Editing a minibinder against 2-C-methyl-D-erythritol 2,4-cyclodiphosphate synthase

The starting design is a helical minibinder of 63 residues, modelled against 2-C-methyl-D-erythritol 2,4-cyclodiphosphate synthase from Methylobacteriaceae. All structures and outcomes here come from computation, not experiment.

Target sequence: MTTYLTRLGTGFDVHAFTEGDHVWLGGIRIPADRGVLAHSDGDVALHALTDALLGAIADGDIGTHFPPSDEQWRGASSDRFLAHACDLVRARGGKIDHLDITVLAEAPRIGAHREAIRARIAEIANVPLTSVSIKATTTEKLGFVGRAEGLAAQAAATVRLPEIDLATADETAERRS

Starting design: VKTFDELMESPKYRELYRKALALLRQGPAAGEEGIEAMEEEMMANGLSKDNAAVIMAQAYRDA

A model of the two together, with the target as the first chain:
Amino acid sequence: MTTYLTRLGTGFDVHAFTEGDHVWLGGIRIPADRGVLAHSDGDVALHALTDALLGAIADGDIGTHFPPSDEQWRGASSDRFLAHACDLVRARGGKIDHLDITVLAEAPRIGAHREAIRARIAEIANVPLTSVSIKATTTEKLGFVGRAEGLAAQAAATVRLPEIDLATADETAERRS
Amino acid sequence: VKTFDELMESPKYRELYRKALALLRQGPAAGEEGIEAMEEEMMANGLSKDNAAVIMAQAYRDA
């Protein structure tokens, strides 16, 4: 019998808008009258979620794991970053319980795309649709979001990690002292 | 909930995917109303809400 402890991680990402005809958001390509300025596909939702999962296992952030200098990850799409973070959770014997994303943007509106985004994230993370929630808000024309300079995403992830794994780490740390 | 590949075993669902793809390739002109109408057509043809979302997600990626 494995005893699990619940862990929470959060993530936050921002990208500026640029000229273009689409925005990648939540793993789908949404037609738009603008693009996103980024070194990658600029998917703020997947980036924030990747950071949330890494945070939940206390294993750095997206920049630590996916530097552009690494040939393996150069040019990789954001769905590969999310998938890898999910693999890292599971490699520790962990389970992904819930993924919750809030998009802050004046555009694109995500209402009509919400179910497709949930389906794509659930597919990448290999979790049930009921474990993925996405919401959107504007900022009432305040700040860089309200001025349509860019968009942002917040994410939260809850996972369970085996208690024995966490206890072993404590024992190792005490021996060093 | 079925995978996209499982859903594409049906010629009827394959046709719905092609309609969704053509709609999304119109760019922003598709509009929220066009997407909602496409999803309604999918459900009227027997797809659950969840399985329609699977097809739409693939169409978004392929457009």
């Amino acid at each position: 019998m494995t005893t699990y402890l619940t862990r929470l991680g959060t993530g936050f990402d921002v990208h500026a808008f640029t000229e273009g005809d689409h925005v990648w958001l939540g793993g789908i390509r949404i037609p738009a009258d603008r693009g996103v300025l980024a070194h990658s596909d600029g998917d703020v939702a997947l980036h924030a979620l990747t950071d949330a999962l890494l945070g939940a296992i206390a294993d750095g952030d997206i920049g630590t794991h996916f530097p552009p200098s690494d040939e393996q990850w150069r040019g990789a799409s954001s769905d590969r970053f999310l998938a890898h973070a999910c693999d890292l959770v599971r490699a520790r014997g962990g389970k992904i319980d819930h993924l919750d994303i809030t998009v802050l943007a004046e555009a694109p509106r995500i209402g009509a795309h919400r179910e497709a985004i949930r389906a794509r994230i659930a597919e990448i993370a290999n979790v049930p649709l009921t474990s993925v929630s996405i919401k959107a808000t504007t900022t009432e024309k305040l700040g860089f979001v309200g001025r349509a300079e860019g968009l942002a995403a917040q994410a939260a992830a809850t996972v369970r990690l085996p208690e024995i794994d966490l206890a072993t780490a404590d024992e190792t740390a005490e021996r060093r002292s | 909930v079925k995978t996209f590949d499982e859903l594409m075993e049906s010629p009827k669902y394959r046709e719905l995917y092609r309609k969704a793809l053509a709609l999304l390739r119109q760019g922003p002109a598709a509009g929220e109303e066009g997407i909602e109408a496409m999803e309604e057509e999918m459900m009227a043809n027997g797809l659950s809400k969840d399985n329609a979302a699977v097809i739409m997600a693939q169409a978004y990626r392929d457009a």

The binder's fourth helix lies against a helical stretch of the target. Its Lys49 and Ala53 rest on target Glu115, Asp50 on Leu129, and Ala57 on Ala116 and Arg120. Its Tyr60 meets target Ile28, His113 and Ala116, hydrogen bonding to the histidine, while its Arg61 lies against the similarly charged Arg120.

Elsewhere, binder Val1 touches target Leu129, binder Pro28 meets target Pro31 and Ala32, and binder Glu32 rests on target Ala112 and forms a salt bridge with Arg109. Every edit is to the binder, and each mutant is compared with its parent, the best design so far.

Q: What does Tyr60Glu do to predicted binding?

A: It greatly impairs it. The mutant has no reliable pose, so its contacts are unknown. A smaller, charged side chain probably cannot replace the ring's fit against target Ile28, His113 and Ala116. The starting design remains the parent.

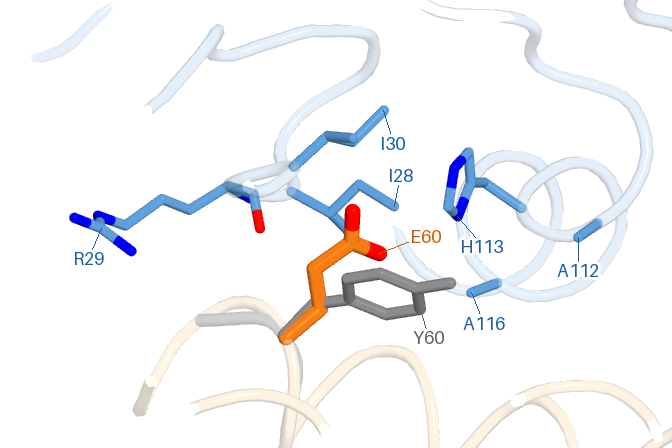
Tyr60Glu laid onto the parent's pose near target Ile28, His113 and Ala116, with the old side chain gray, the new one orange and target residues blue. Here and below, any dashes link polar atoms that lie close in one sampled model; a bond that most other predictions lack is treated as absent in the text.

Q: Should Val1Phe be considered an upgrade or a downgrade?

A: A predicted downgrade, so it is dropped. Both side chains touch target Leu129 from the binder's first position, and the contacts do not explain why the larger one fares worse.

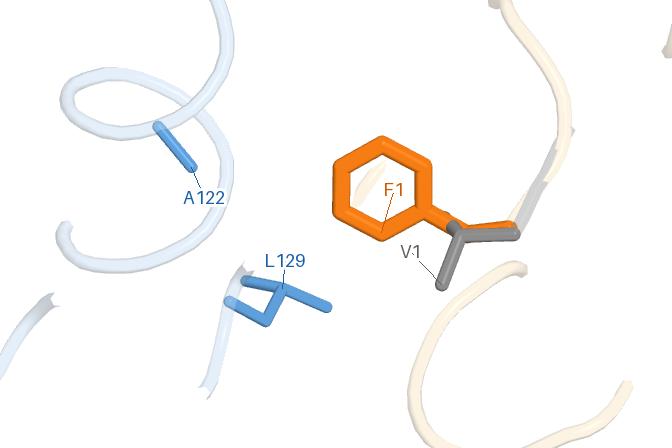
Val1Phe with target Ala122 and Leu129.

Q: Is the Val1Glu/Arg61Tyr mutant predicted to bind more tightly or more loosely than the parent?

A: Much more loosely, and it is discarded. No dependable pose emerges. Glutamate replaces a hydrophobic contact with target Leu129, while tyrosine removes the like charge beside target Arg120 but adds a rigid ring. Either edit could be responsible.

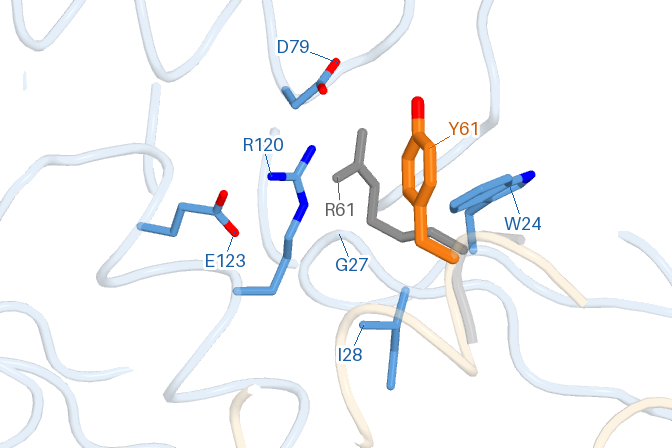
Arg61Tyr with target Trp24, Ile28, Arg120 and Glu123.

Q: Is Ala57Leu expected to enhance or reduce affinity?

A: It is expected to reduce it sharply, and alanine stays. The parent's methyl group sits against target Ala116 and Arg120, whereas the mutant cannot be placed with confidence. The two helices may lie too close to admit leucine.

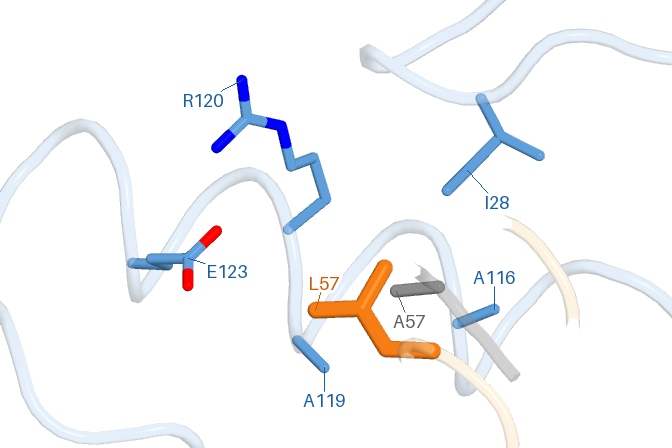
Ala57Leu with target Ala116, Ala119 and Arg120.

Q: What does Ala57Ile do to binding?

A: It is predicted to impair binding severely and is also dropped. Again there is no trustworthy pose. Isoleucine and leucine branch differently yet fare alike, which suggests that size is the obstacle beside target Ala116.

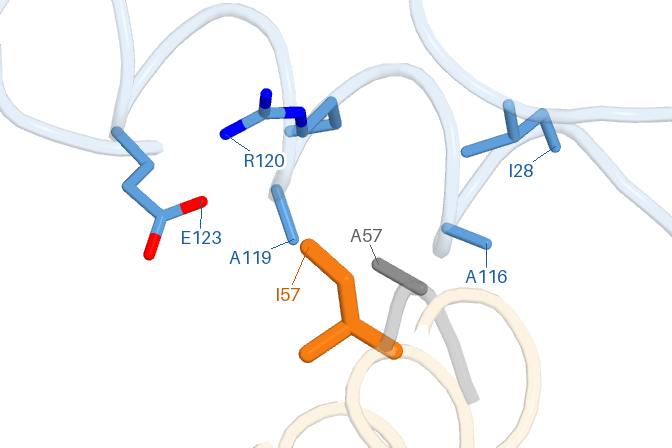
Ala57Ile with target Ala116, Ala119 and Arg120.

Q: Is Ser10Asn/Ala63Gln a step up or down from the parent?

A: A predicted step up, and this mutant becomes the parent. At the binder's C-terminus, Ala63 only grazes target Arg29. Glutamine reaches farther, hydrogen bonding to that residue's backbone and side chain and resting on Pro31. Its amide suits the exposed edge of a strand. Loop position 10 has no steady target contact either way, so Gln63 is the likelier cause, though the edits are not separated.

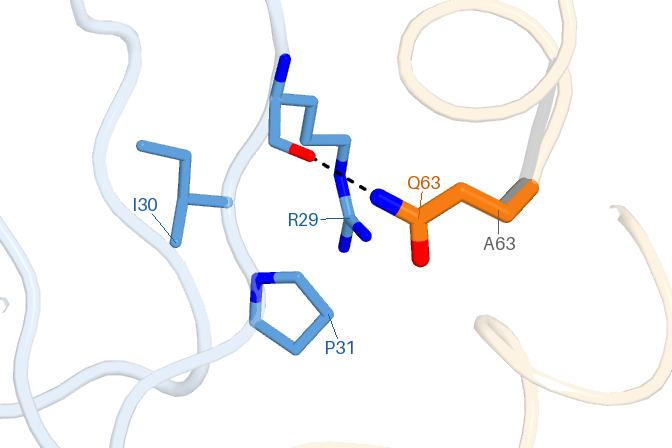
Ala63Gln with target Arg29, Ile30 and Pro31.

Q: Does the Asn10Ser/Gln63Pro mutant bind more tightly or more loosely?

A: Far more loosely, by prediction, so Asn10 and Gln63 stay. Proline barely reaches target Arg29, losing the hydrogen bonds and the Pro31 contact. Binder Ala57 gains contact with target Arg120, while position 10 still has no steady partner. This fits a useful role for Gln63, but both positions change together again.

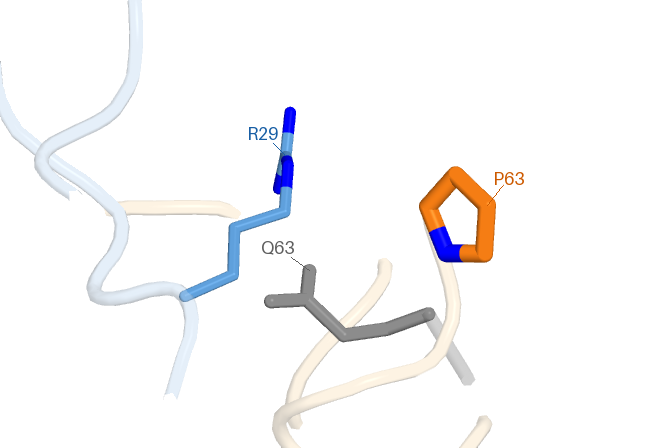
Gln63Pro near target Arg29, with the old binder laid onto the new pose.

Q: Is Ala53Leu/Tyr60Ala expected to raise or lower affinity?

A: It is expected to lower it greatly, and neither edit is kept. The pose becomes uncertain. Leucine may crowd target Glu115, where Ala53 rests, while alanine at 60 removes the ring and hydroxyl that engage target Ile28, His113 and Ala116. Their effects cannot be told apart.

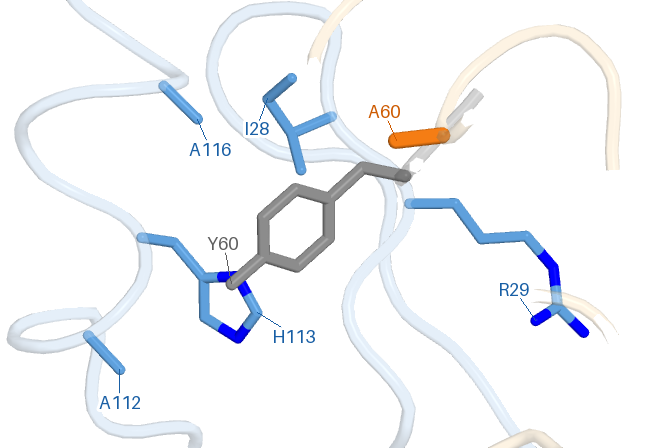
Tyr60Ala with target Ile28, His113 and Ala116.

Q: How does Pro28Glu/Glu32Trp affect binding?

A: It badly impairs predicted binding and is set aside. No convincing pose is found. In the parent, the binder's loop proline sits on target Pro31 and Ala32, and its third-helix Glu32 touches target Ala112. Losing the proline's rigid, nonpolar surface could hurt, as could tryptophan's bulk.

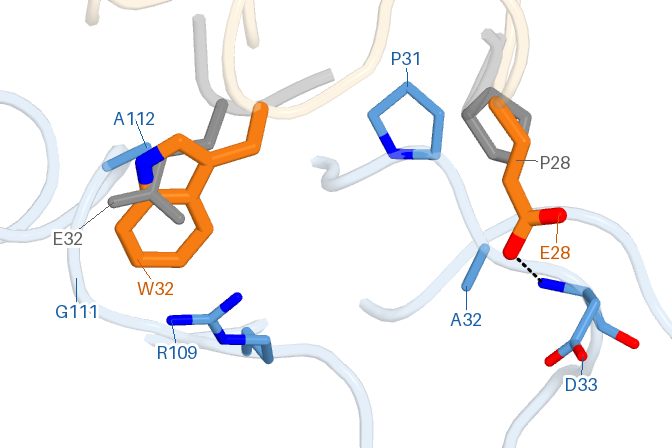
Pro28Glu/Glu32Trp with target Pro31, Ala32, Arg109 and Ala112.

Q: Should Leu7Asn count as an upgrade or a downgrade?

A: A predicted upgrade, and it is carried forward. Position 7 lies in the binder's first helix, where neither side chain steadily touches the target. The contacts offer no explanation, although an indirect effect through the binder's own structure is possible.

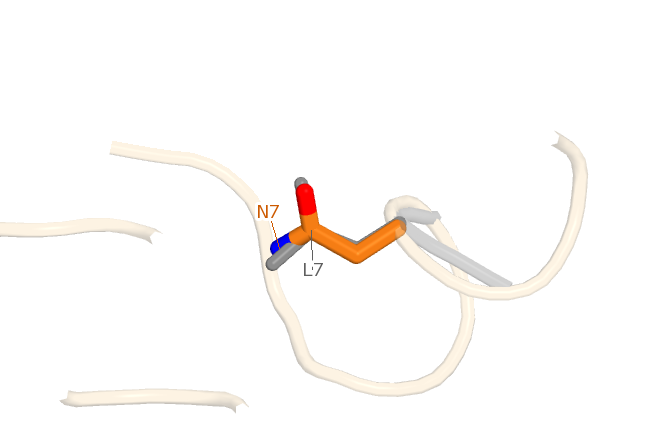
Leu7Asn, with no target residue close enough to be drawn.

Q: Is the Glu32Gln/Tyr60Trp mutant modelled to bind more tightly or more loosely?

A: Much more loosely, so the parent stands. The mutant has no reliable placement. Glutamine lacks the charge behind Glu32's salt bridge with target Arg109. Tryptophan remains aromatic but is larger than tyrosine and has no hydroxyl to offer target His113. Either change, or both, may matter.

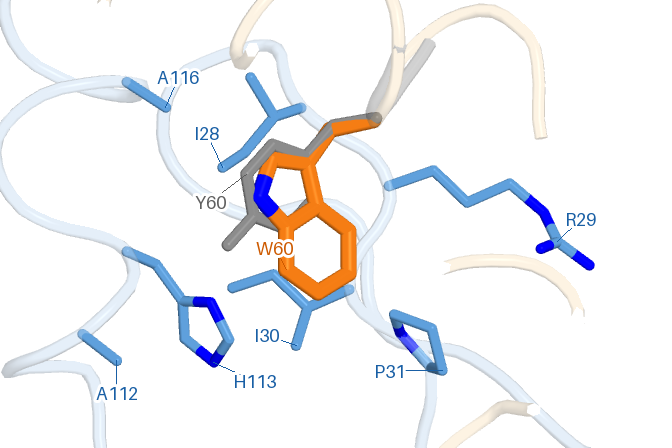
Tyr60Trp laid onto the parent's pose near target Ile28, His113 and Ala116.

Q: Is Ala53Gly expected to enhance or reduce affinity?

A: It is expected to reduce it strongly and is not kept. Alanine rests on target Glu115, whereas glycine only brushes Glu115, Ala116 and Ala119. Binder Glu32 and Glu36 gain contacts with target Arg109 and Ala112 respectively, but binder Asp50 comes near the like charge of Glu115. Removing the methyl probably costs close packing and may loosen the fourth helix.

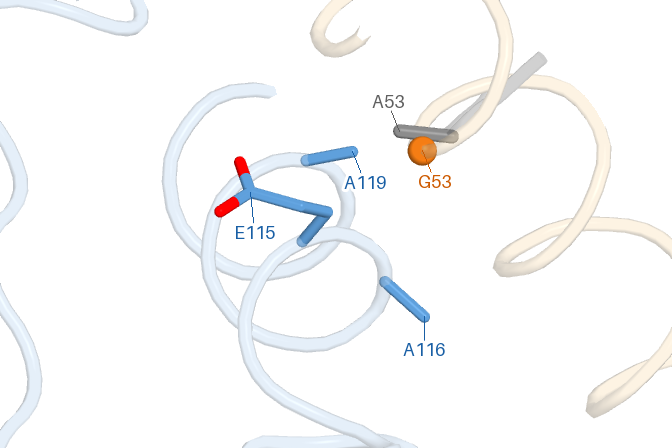
Ala53Gly with target Glu115, Ala116 and Ala119.

Q: What does Arg61Trp do to binding?

A: It is predicted to impair it greatly, and arginine stays. No dependable pose remains, even though the edit removes a like charge beside target Arg120. Arginine's flexible chain may fit here better than a broad ring, which would also be consistent with the Val1Glu/Arg61Tyr result.

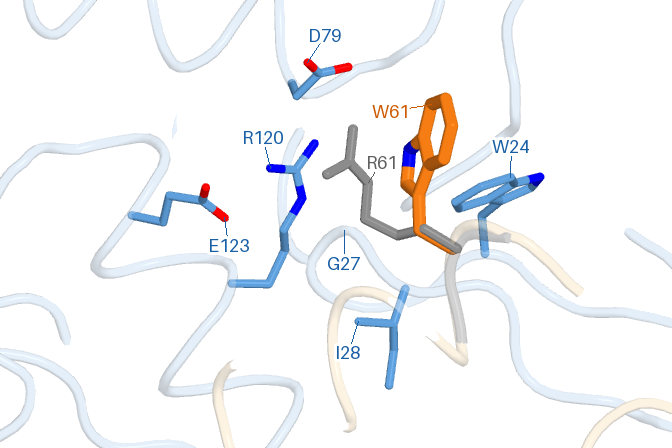
Arg61Trp with target Trp24, Ile28, Arg120 and Glu123.

Q: Is Leu24Glu a step up or down?

A: A large predicted step down, so it is dropped. Leu24, in the binder's second helix, only skims target Pro31, yet the mutant has no credible pose. So faint a contact hardly explains the loss, and the leucine may instead support the binder's fold.

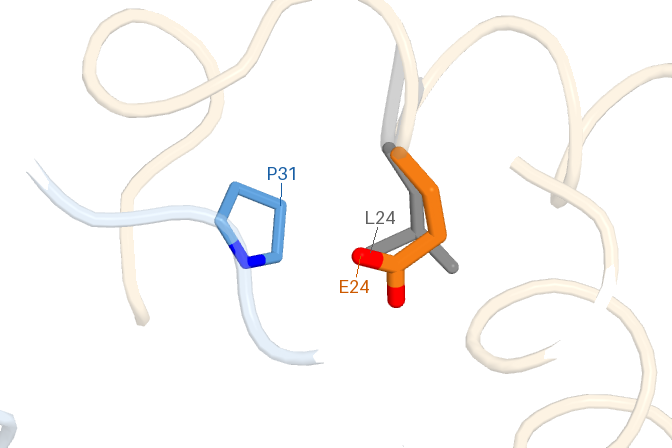
Leu24Glu laid onto the parent's pose near target Pro31.

Q: Does the Ile35Thr mutant bind more tightly or more loosely than the parent?

A: It is predicted to bind far more loosely and is discarded. Threonine still touches target Ala112, as isoleucine does, but binder Glu32 loses its contact with that alanine. The smaller, more polar side chain may hold the third helix less snugly against the target.

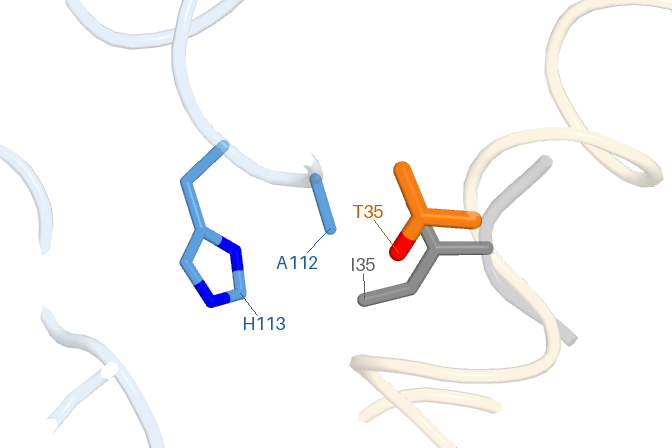
Ile35Thr with target Ala112 and His113.

Q: Is Leu24Lys expected to raise or lower affinity?

A: It is expected to lower it sharply, and leucine is retained. The light touch on target Pro31 gives way to an uncertain pose. Since both charges fare poorly here, the loss of a hydrophobic side chain is a likelier cause than any particular repulsion.

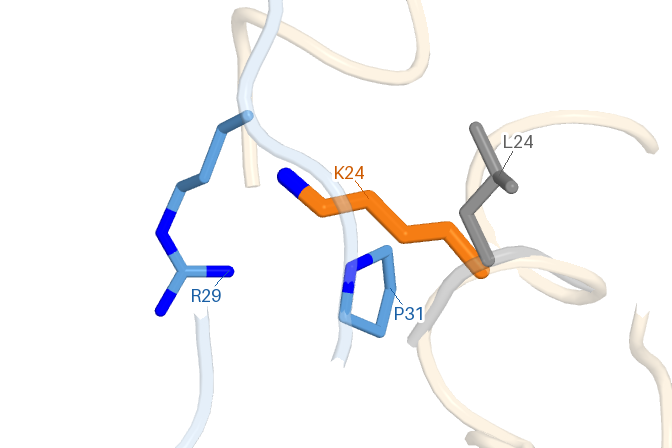
Leu24Lys laid onto the parent's pose near target Arg29 and Pro31.

Q: How does Gly27Val/Tyr60Asn affect predicted binding?

A: It impairs it severely, and both edits are dropped. The mutant cannot be placed reliably. Binder Gly27 just grazes target Pro31, and valine may strain its loop. Asparagine can hydrogen bond but is probably too short to span target Ile28, His113 and Ala116. Neither edit can be singled out.

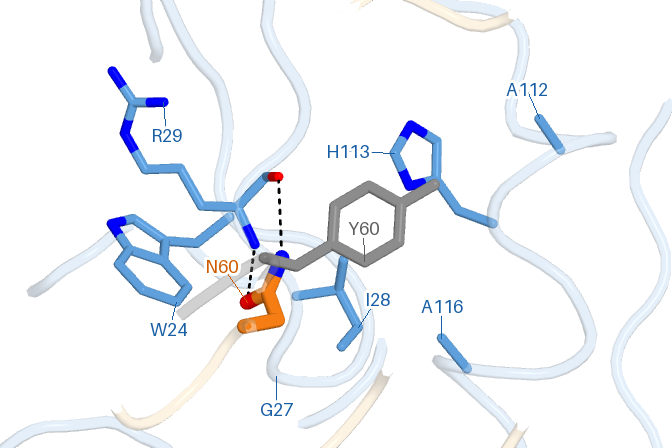
Tyr60Asn with target Ile28, His113 and Ala116.

Q: Should Glu39Tyr be considered an upgrade or a downgrade?

A: A predicted upgrade, making this mutant the parent. Glu39, in the third helix, scarcely touches target Ala112, whereas tyrosine lies against target Glu115. The ring probably adds useful packing, and removing a negative charge near that glutamate may also help.

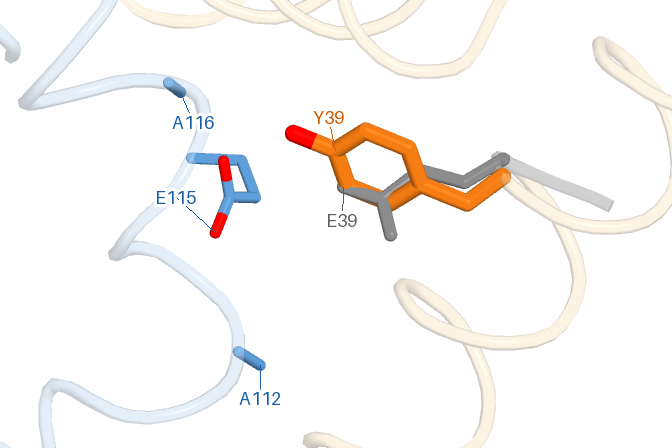
Glu39Tyr with target Ala112, Glu115 and Ala116.

Q: In this parent, does Tyr60Glu give tighter or looser binding?

A: Much looser predicted binding, so tyrosine stays. This time the contacts can be read. Glutamate still touches target Ile28 and His113 and hydrogen bonds to the histidine, but it loses Ala116, while binder Arg61 gains contact with Ile28. A hydrogen bond alone seems insufficient without the ring's broad packing.

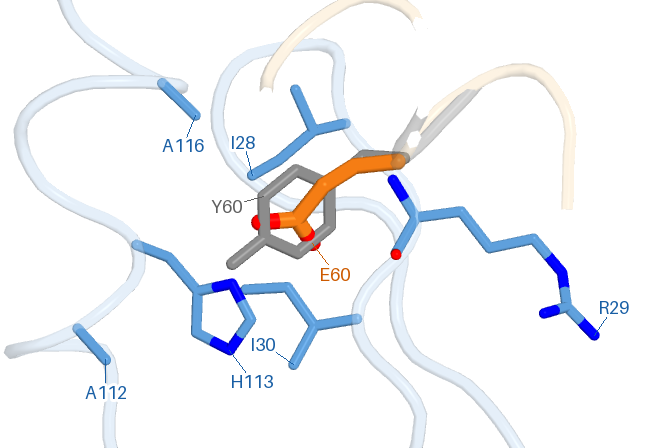
Tyr60Glu with target Ile28, His113 and Ala116.

The best design overall carries Leu7Asn/Ser10Asn/Glu39Tyr/Ala63Gln. It is predicted to bind far better than the start, and its interface is modelled with confidence.

Final design: VKTFDENMENPKYRELYRKALALLRQGPAAGEEGIEAMYEEMMANGLSKDNAAVIMAQAYRDQ

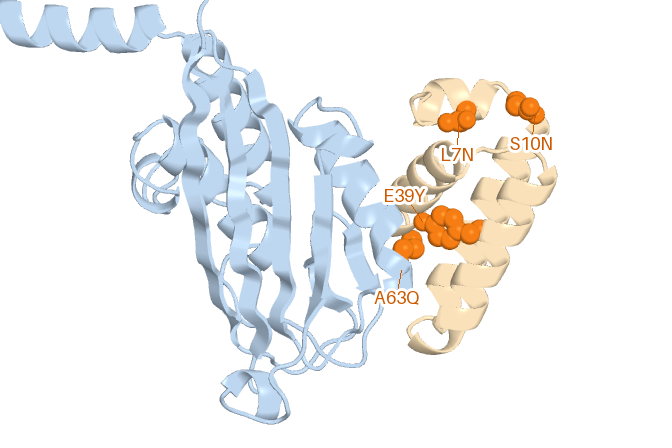
The whole final complex, with the target pale blue, the binder pale orange and side chains that differ from the start as orange spheres.

For this target, the predictions favor a close-fitting fourth helix with alanine at binder positions 53 and 57, facing target Glu115 and Ala116. They favor tyrosine at 60, spanning target Ile28, His113 and Ala116, and arginine over tryptophan at 61 despite the neighboring charge. Around that helix, they favor hydrophobic Ile35 on target Ala112, aromatic Tyr39 on target Glu115, and probably the amide of Gln63 at target Arg29.

Binder Pro28, on target Pro31 and Ala32, and binder Glu32, paired with target Arg109, are reasonable to keep, though neither is tested alone. The same holds for Asn10, while Asn7 is favored for reasons the contacts do not reveal. The predictions argue against bulk at binder position 57, glycine at 53, glutamate at 60, threonine at 35, phenylalanine in place of Val1, and either charge in place of Leu24.